Shaping a minibinder against the endodeoxyribonuclease RusA

This site on RusA, an enzyme that resolves DNA Holliday junctions, asks a binder to satisfy two kinds of chemistry at once. A helix presents leucines and alanines flanked by charged residues, while the neighboring strand and loops offer a tyrosine ring and backbone groups available for hydrogen bonding.

Target sequence: MPIKYEETEKVRRILMTLYGNPVAQGRPRFSRQGGFVKTYDPIKSKAYKALIRLELQPLLAKPGFRQFENPCRVHLLICRAIPSGFSQKKRKEAIEAKIRPTTRPDTDNYIKGILDALNGTVLKDDSIVCEINAGKIYSDKPRIEVMVEERLRY

Starting minibinder, 65 residues: SYEEEKRAQARRFTKGLIKLNQAAGVPPDKYFDKKSPYYPLLKRFREVYEITEDELKEMVAEFLQ

Predicted structure:
């Protein structure tokens, strides 16, 4: 199951994995070939949010599930596909986290896309997210790992 | 495994896409029409899971049988 829901006296926690090539909120960009690439697609971001919301549906539909409304923290691990043009040496270094993605999409665009999908679904409002931790790495298992944790009591 | 979980997630999304089109009154032969309300979602879904339109059509056909 890509979604795991955990509840204790102190916290409610959702763990979610979005498999496949990670997608960030789209923005116009320039190509590395020195030309302009206008691959901005506002529907692309909306569509990815819809996929996330579809994956959340079994949890949201549970009788008794209530939106998170107390202070929350969010952790993201963005696991980018290793480019096919990497040498075997560079691919090994990427798997071992000796090199990390320093190309677009930017980490903040991944964060924005995930938060937009959580807003009004799991989260009553994204203003309750008090802490965000996000990392961008290469992986031979492309995915986004998402953790959302509501603190009920200290 | 990763591949098994990825395939299982893709299959759940395919079922979700079918339900969205059905709720919108879109007949199955129009799901992949570029003008249909969920074509952009279908396109994005294919890009995420690296599947072709034909492969997605095959999955849809499986679920509609």
């Amino acid at each position: 199951m890509p979604i795991k829901y955990e509840e204790t006296e102190k916290v409610r926690r959702i763990l979610m994995t979005l498999y496949g090539n990670p997608v960030a909120q789209g923005r116009p960009r320039f190509s590395r070939q020195g030309g302009f690439v206008k691959t901005y697609d506002p529907i692309k971001s909306k569509a990815y949010k819809a996929l996330i919301r579809l994956e959340l549906q079994p949890l949201l539909a549970k009788p008794g599930f209530r939106q998170f409304e107390n202070p929350c923290r969010v952790h993201l691990l963005i696991c980018r596909a290793i480019p096919s043009g990497f040498s075997q040496k560079k691919r090994k270094e990427a798997i071992e986290a000796k090199i990390r993605p320093t190309t677009r999409p930017d980490t903040d665009n991944y964060i924005k896309g995930i938060l937009d999908a959580l807003n009004g679904t799991v989260l009553k409002d994204d203003s309750i997210v008090c802490e965000i931790n996000a990392g961008k790495i290469y992986s031979d298992k492309p995915r986004i790992e998402v953790m959302v944790e509501e603190r009920l009591r200290y | 495994s990763y591949e098994e979980e990825k395939r299982a997630q893709a299959r759940r999304f395919t079922k979700g896409l079918i339900k969205l089109n059905q709720a919108a009154g879109v007949p199955p032969d129009k799901y992949f029409d570029k003008k249909s309300p969920y074509y952009p979602l279908l396109k994005r879904f294919r890009e995420v899971y690296e599947i072709t339109e034909d492969e997605l059509k095959e999955m849809v056909a499986e679920f509609l049988q």

All structures and outcomes here are computed predictions, with no binding measurements behind them. Each mutant is made from the current lead, initially the starting design, and compared with it.

The first mutant combines Y to Q at position 2 with R to K at position 44, which leaves a far weaker predicted binder. In the starting design, Y2 on the first helix lies against target Y19, K141 and P142 and hydrogen bonds to the P142 backbone. R44, on the binder's second helix, touches target V23, K44 and A47. The mutant cannot be placed reliably, so its contacts are unknown, and neither substitution can be blamed alone.

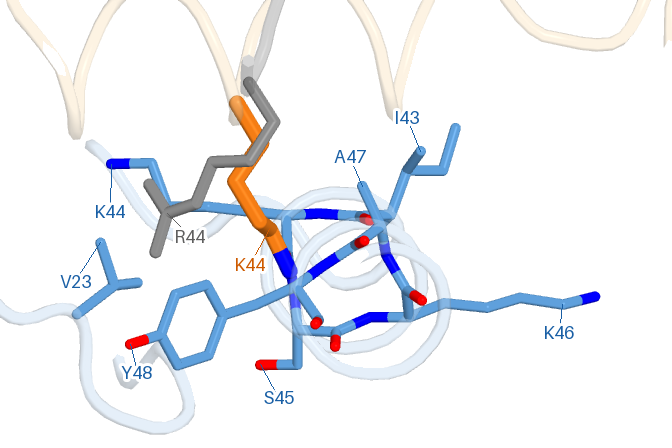
R to K at position 44, overlaid on the starting pose, with the old side chain gray, the new one orange and target residues including V23, K44 and A47 blue. Each close-up shows one of several predicted models, with close polar atoms joined by dashes; the text goes by what most predictions agree on, which may be fewer bonds.

With F to L at position 13, predicted binding improves greatly. The phenylalanine on the first helix rests on target L51 and E55, whereas leucine meets L54 and E55. Binder L17 also reaches target L54, and binder R44 bonds to the target K44 backbone, although contacts with target I43 and N21 are lost. Leucine may let the helices settle together more comfortably. This mutant becomes the current lead.

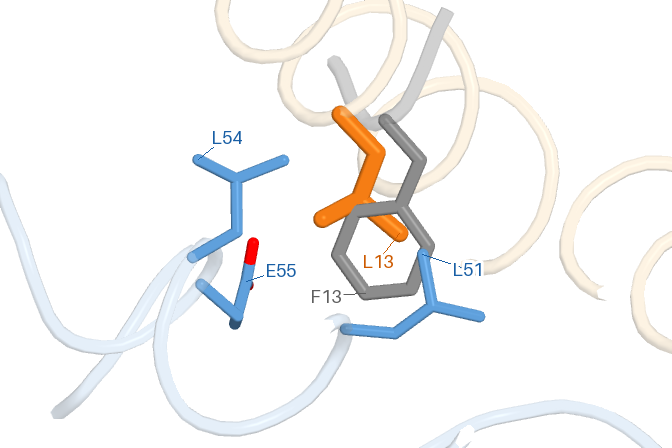
F to L at position 13, beside target L51, L54 and E55.

If K to M at position 6 is tested, it is expected to come out behind the current lead. Both side chains reach from the first helix to target Y19, but the mutant loses the bond from binder R44 to the target K44 backbone. Methionine keeps much of lysine's length without its charge, so the charge may matter. K6 stays.

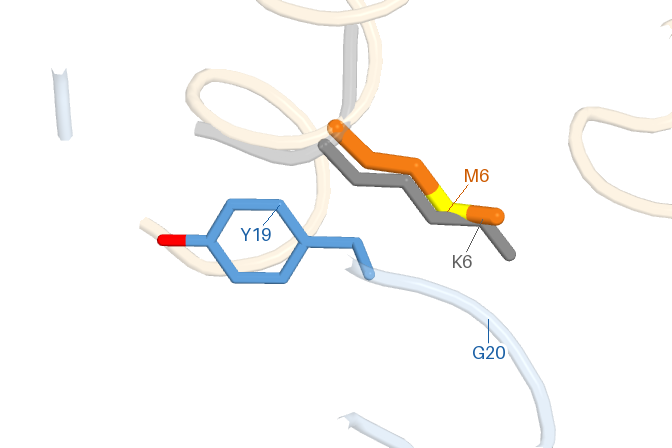
K to M at position 6, beside target Y19 and G20.

Set against the current lead, R to L at position 44 is predicted to outperform it. Arginine touches target V23 and A47 and bonds to the backbone of K44, while leucine nestles against target K44, A47 and Y48. Binder Q9 gains contact with target L18, and binder P40 regains target I43. Removing a positive charge near a target lysine, while covering nonpolar surface, plausibly outweighs the lost hydrogen bond. L44 joins L13 in the current lead.

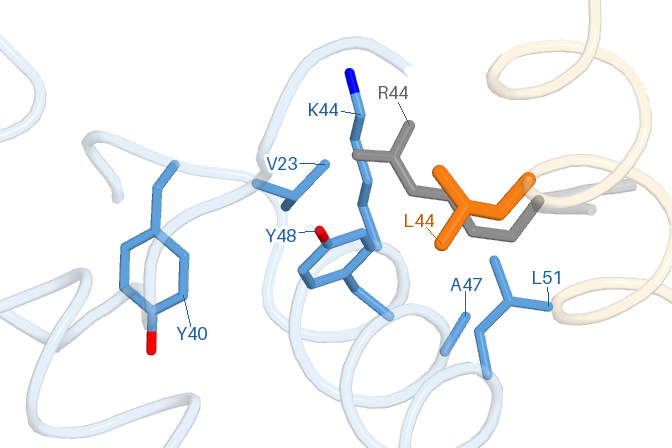
R to L at position 44, among target V23, K44, A47 and Y48.

Taken on its own, E to V at position 5 appears neutral for predicted binding. Either residue leans from the first helix onto target Y19, suggesting that this contact does not depend on glutamate's charge. The current lead keeps E5.

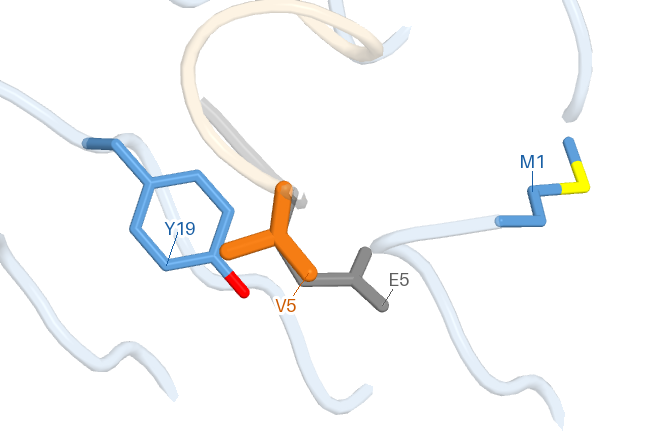
E to V at position 5, near target M1 and Y19.

Substituting Y to S at position 2 leaves a much weaker binder in the prediction. Tyrosine spans target Y19, K141 and P142 and, in the current lead, bonds to the backbones of G20 and P142. Serine contacts only K141, with which it forms a hydrogen bond, and binder Q9 stops packing against target Y19. A hydroxyl alone seems unable to replace a ring that bridges strand and loop. Y2 is retained.

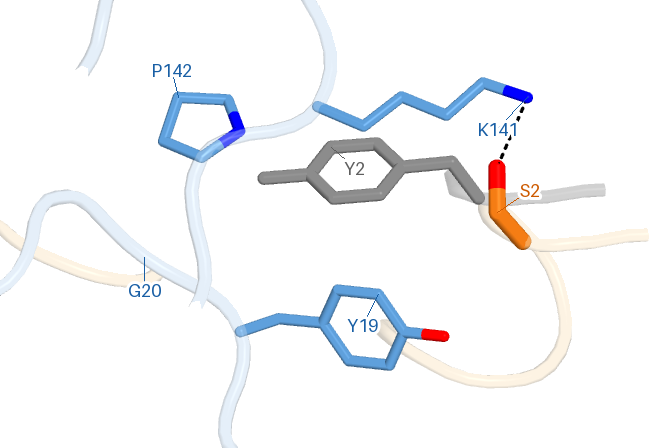
Y to S at position 2, with target Y19, G20, K141 and P142.

When L to W at position 13 is paired with Y to I at position 49, modelled binding is essentially unaffected. Tryptophan keeps leucine's contacts with target L54 and E55, adds L51, and hydrogen bonds to E55 and the L51 backbone. On the second helix, isoleucine only grazes target Y19, where tyrosine sat firmly. Backbone bonds to target N21 appear, but binder Q9 loses its bonds to target T17 and E55, and binder L17 leaves target L54. Gains and losses may cancel, and neither substitution is kept.

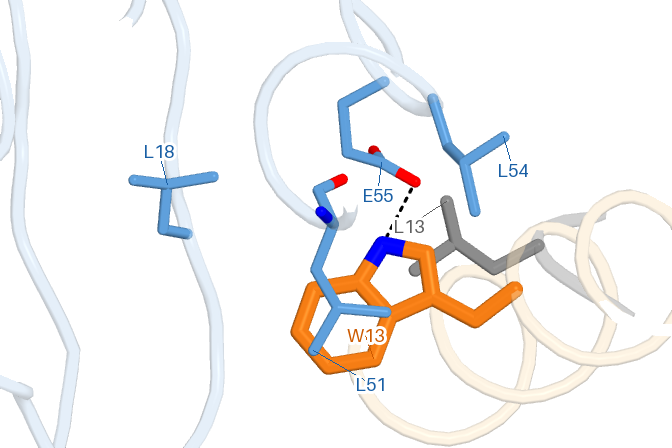
L to W at position 13, with target L18, L51, L54 and E55.

Put to the test, L to S at position 13 is predicted to trail the current lead. Leucine covers target L54 and E55, but serine scarcely reaches L54. Binder L17 and Q9 also lose their contacts with target L54 and L18, respectively. New backbone bonds to target N21 apparently cannot repay the missing nonpolar packing, and L13 stays.

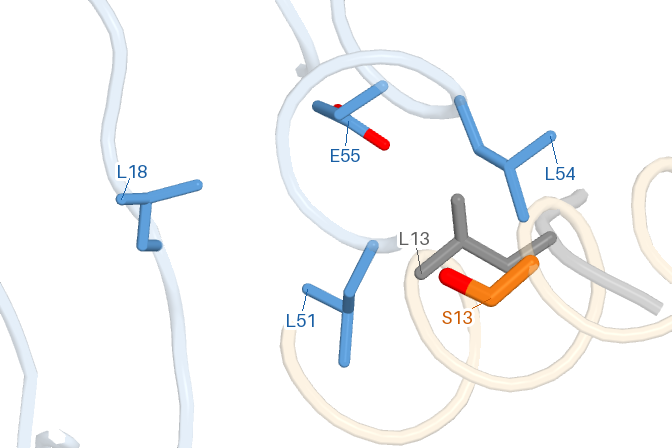
L to S at position 13, with target L18, L51, L54 and E55.

Compared with the current lead, Y to A at position 49 underperforms in computed binding. The tyrosine lies against target Y19, while alanine makes no lasting contact with the target. With no other contact changing, the lost aromatic packing is the likely cause. Y49 is kept.

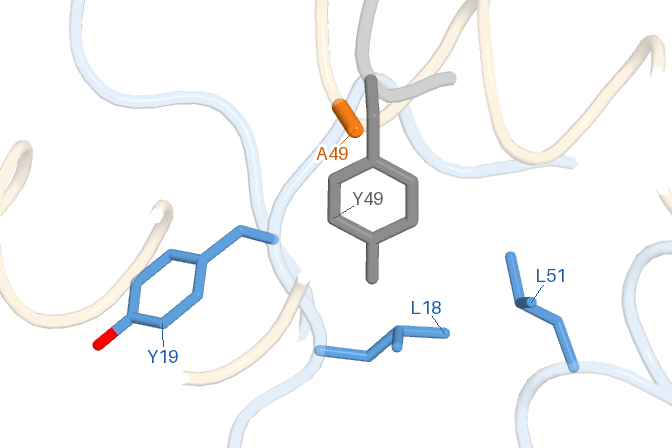
Y to A at position 49, near target L18, Y19 and L51.

By itself, L to Q at position 13 appears to disfavor predicted binding strongly. Glutamine trades leucine's packing on target L54 and E55 for contact with L51 and hydrogen bonds to E55 and the L51 backbone. Binder L17 again parts from target L54. A polar group must shed water to enter an interface, and these bonds may not cover that cost. The mutant is set aside.

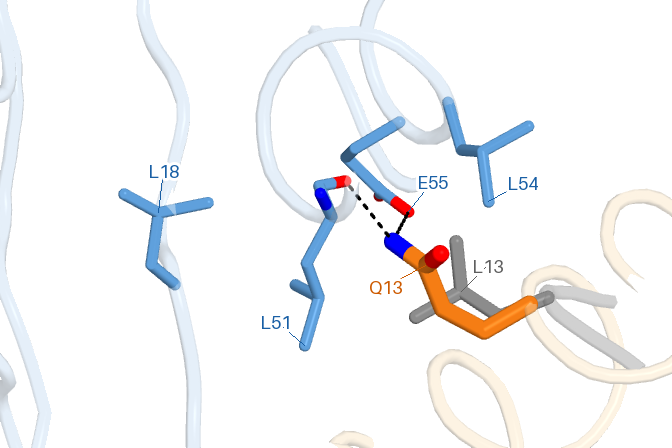
L to Q at position 13, with target L18, L51, L54 and E55.

Changing K to V at position 6 leaves the binder with far weaker expected affinity. Valine still touches target Y19, and binder L44 gains target L51, but binder Y2 loses its packing against target P142. A short, branched side chain is poorly suited to a helix and may unsettle this end of the binder. The current lead stands.

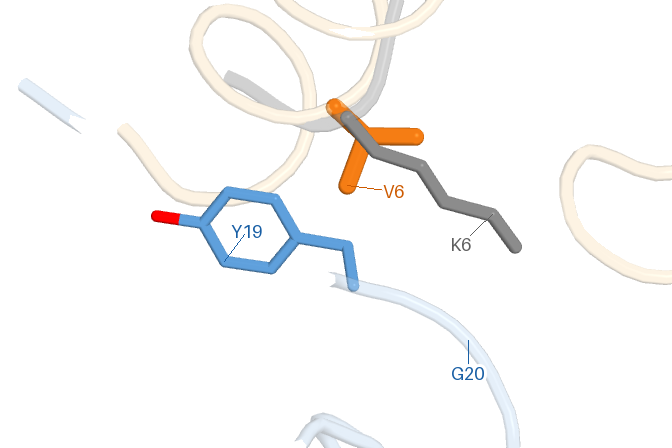
K to V at position 6, beside target Y19 and G20.

As for K to S at position 6, computed binding suffers badly. Serine also touches target Y19, and hydrogen bonds to the target Y19 and N21 backbones appear elsewhere, while binder Q9 loses target L18. These contacts do not explain so large a drop. Together with methionine and valine, serine suggests that both the length and the charge of lysine are useful. K6 remains.

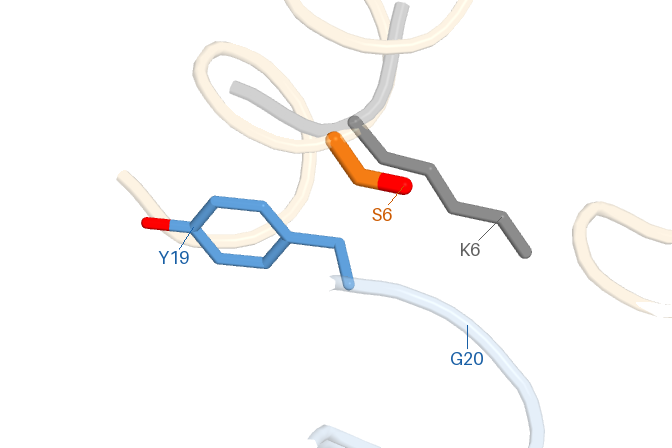
K to S at position 6, beside target Y19 and G20.

If L to Y at position 20 and Y to M at position 49 are tested together, they are expected to fall far behind the current lead. On the first helix, the new tyrosine touches target L54 just as leucine does. Methionine, however, fails to hold the contact that binder Y49 makes with target Y19. That loss echoes the alanine mutant, though position 20 may share the blame. Both substitutions are dropped.

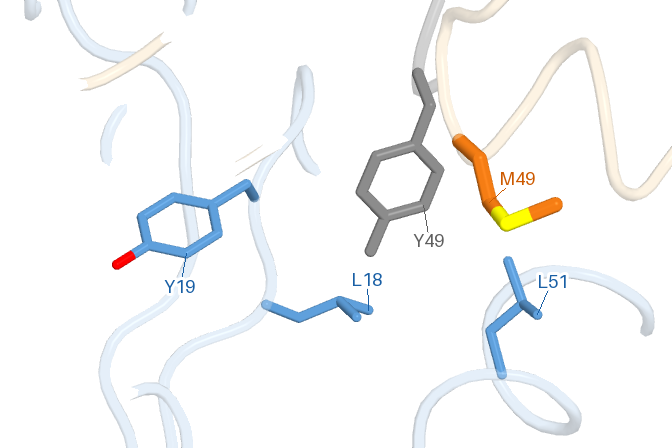
Y to M at position 49, near target L18, Y19 and L51.

Against the current lead, L to M at position 41 is predicted to underperform. Leucine on the second helix sits on target A50 and L51. Methionine keeps both and adds L54, while binder L44 gains target L51. The wider contact does not account for the decline, although ordering a more flexible side chain may carry a cost. L41 stays.

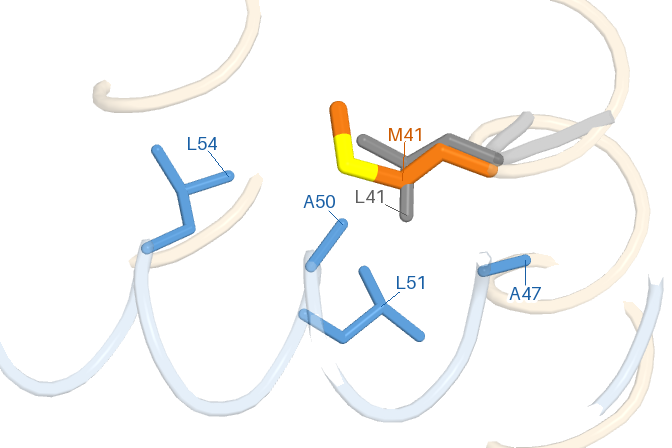
L to M at position 41, with target A47, A50, L51 and L54.

Considered alone, L to F at position 13 appears to disfavor modelled binding sharply. Phenylalanine touches target L51 as well as leucine's partners L54 and E55, and backbone bonds to target N21 form. Yet binder L17 loses target L54, and binder Q9 loses target L18. The ring may hold its neighbors in a less favorable fit. Leucine, preferred to phenylalanine with either R44 or L44 in the binder, is retained.

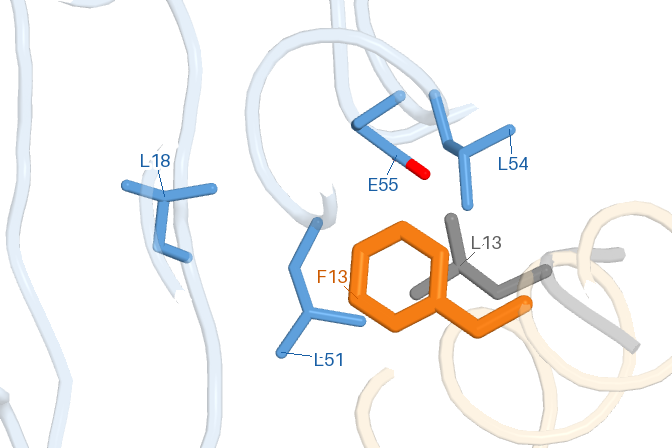
L to F at position 13, with target L18, L51, L54 and E55.

Combining L to I at position 17 with L to T at position 44 leaves a stronger predicted binder. On the first helix, isoleucine only brushes target L51 and L54, where leucine rested on L54. Threonine keeps target A47 and Y48 but gives up K44. Binder V48 and Y49 gain hydrogen bonds to the backbones of target N21 and Y19, respectively, while binder Q9 loses target L18. The second helix may sit better, but those bonds also appear in the serine mutant at position 6, so they are not a full explanation. Neither substitution can be credited separately, and both enter the current lead.

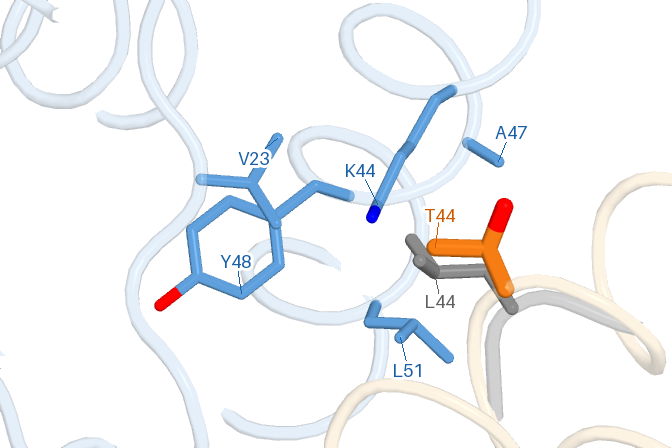
L to T at position 44, among target V23, K44, A47, Y48 and L51.

This mutant is the best of the series, with a confidently modelled interface and far better predicted binding than the starting design. It carries F to L at position 13, L to I at position 17 and R to T at position 44.

Final sequence: SYEEEKRAQARRLTKGIIKLNQAAGVPPDKYFDKKSPYYPLLKTFREVYEITEDELKEMVAEFLQ

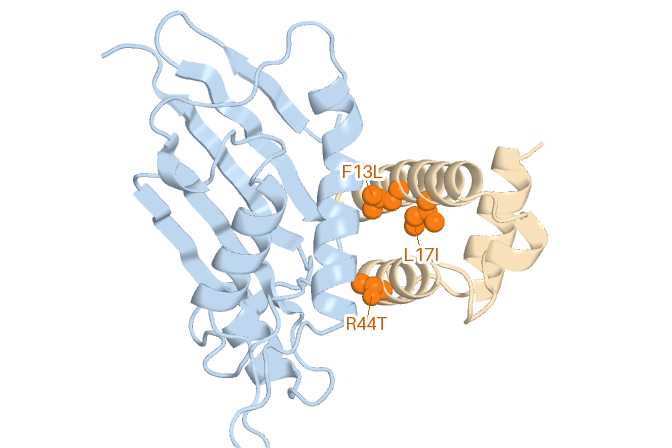
The final complex, with the target pale blue, the binder pale orange and the side chains that differ from the start as orange spheres.

The predictions favor a binder that surrounds target Y19. Binder Y2 links that ring to the loop holding target K141 and P142, and binder Y49 meets both the ring and backbone of Y19. Tyrosine is preferred at each, and lysine at position 6, while position 5 accepts glutamate or valine. Binder Q9 bonds to the target strand and E55, and binder R12 and E47 form salt bridges with target E55 and K44, although these binder positions are never varied.

Along the target helix, the predictions favor leucine at binder positions 13 and 41, covering the patch around target L51 and L54. Tryptophan at 13 holds level, but is seen only alongside another substitution. Facing target A47 and Y48, position 44 does best with an uncharged side chain smaller than arginine: leucine or, better still, threonine paired with isoleucine at 17. What the predictions discourage is shrinking either tyrosine, replacing K6, placing serine, glutamine or phenylalanine at 13, or using methionine at 41, even when the substitution brings extra contacts or hydrogen bonds.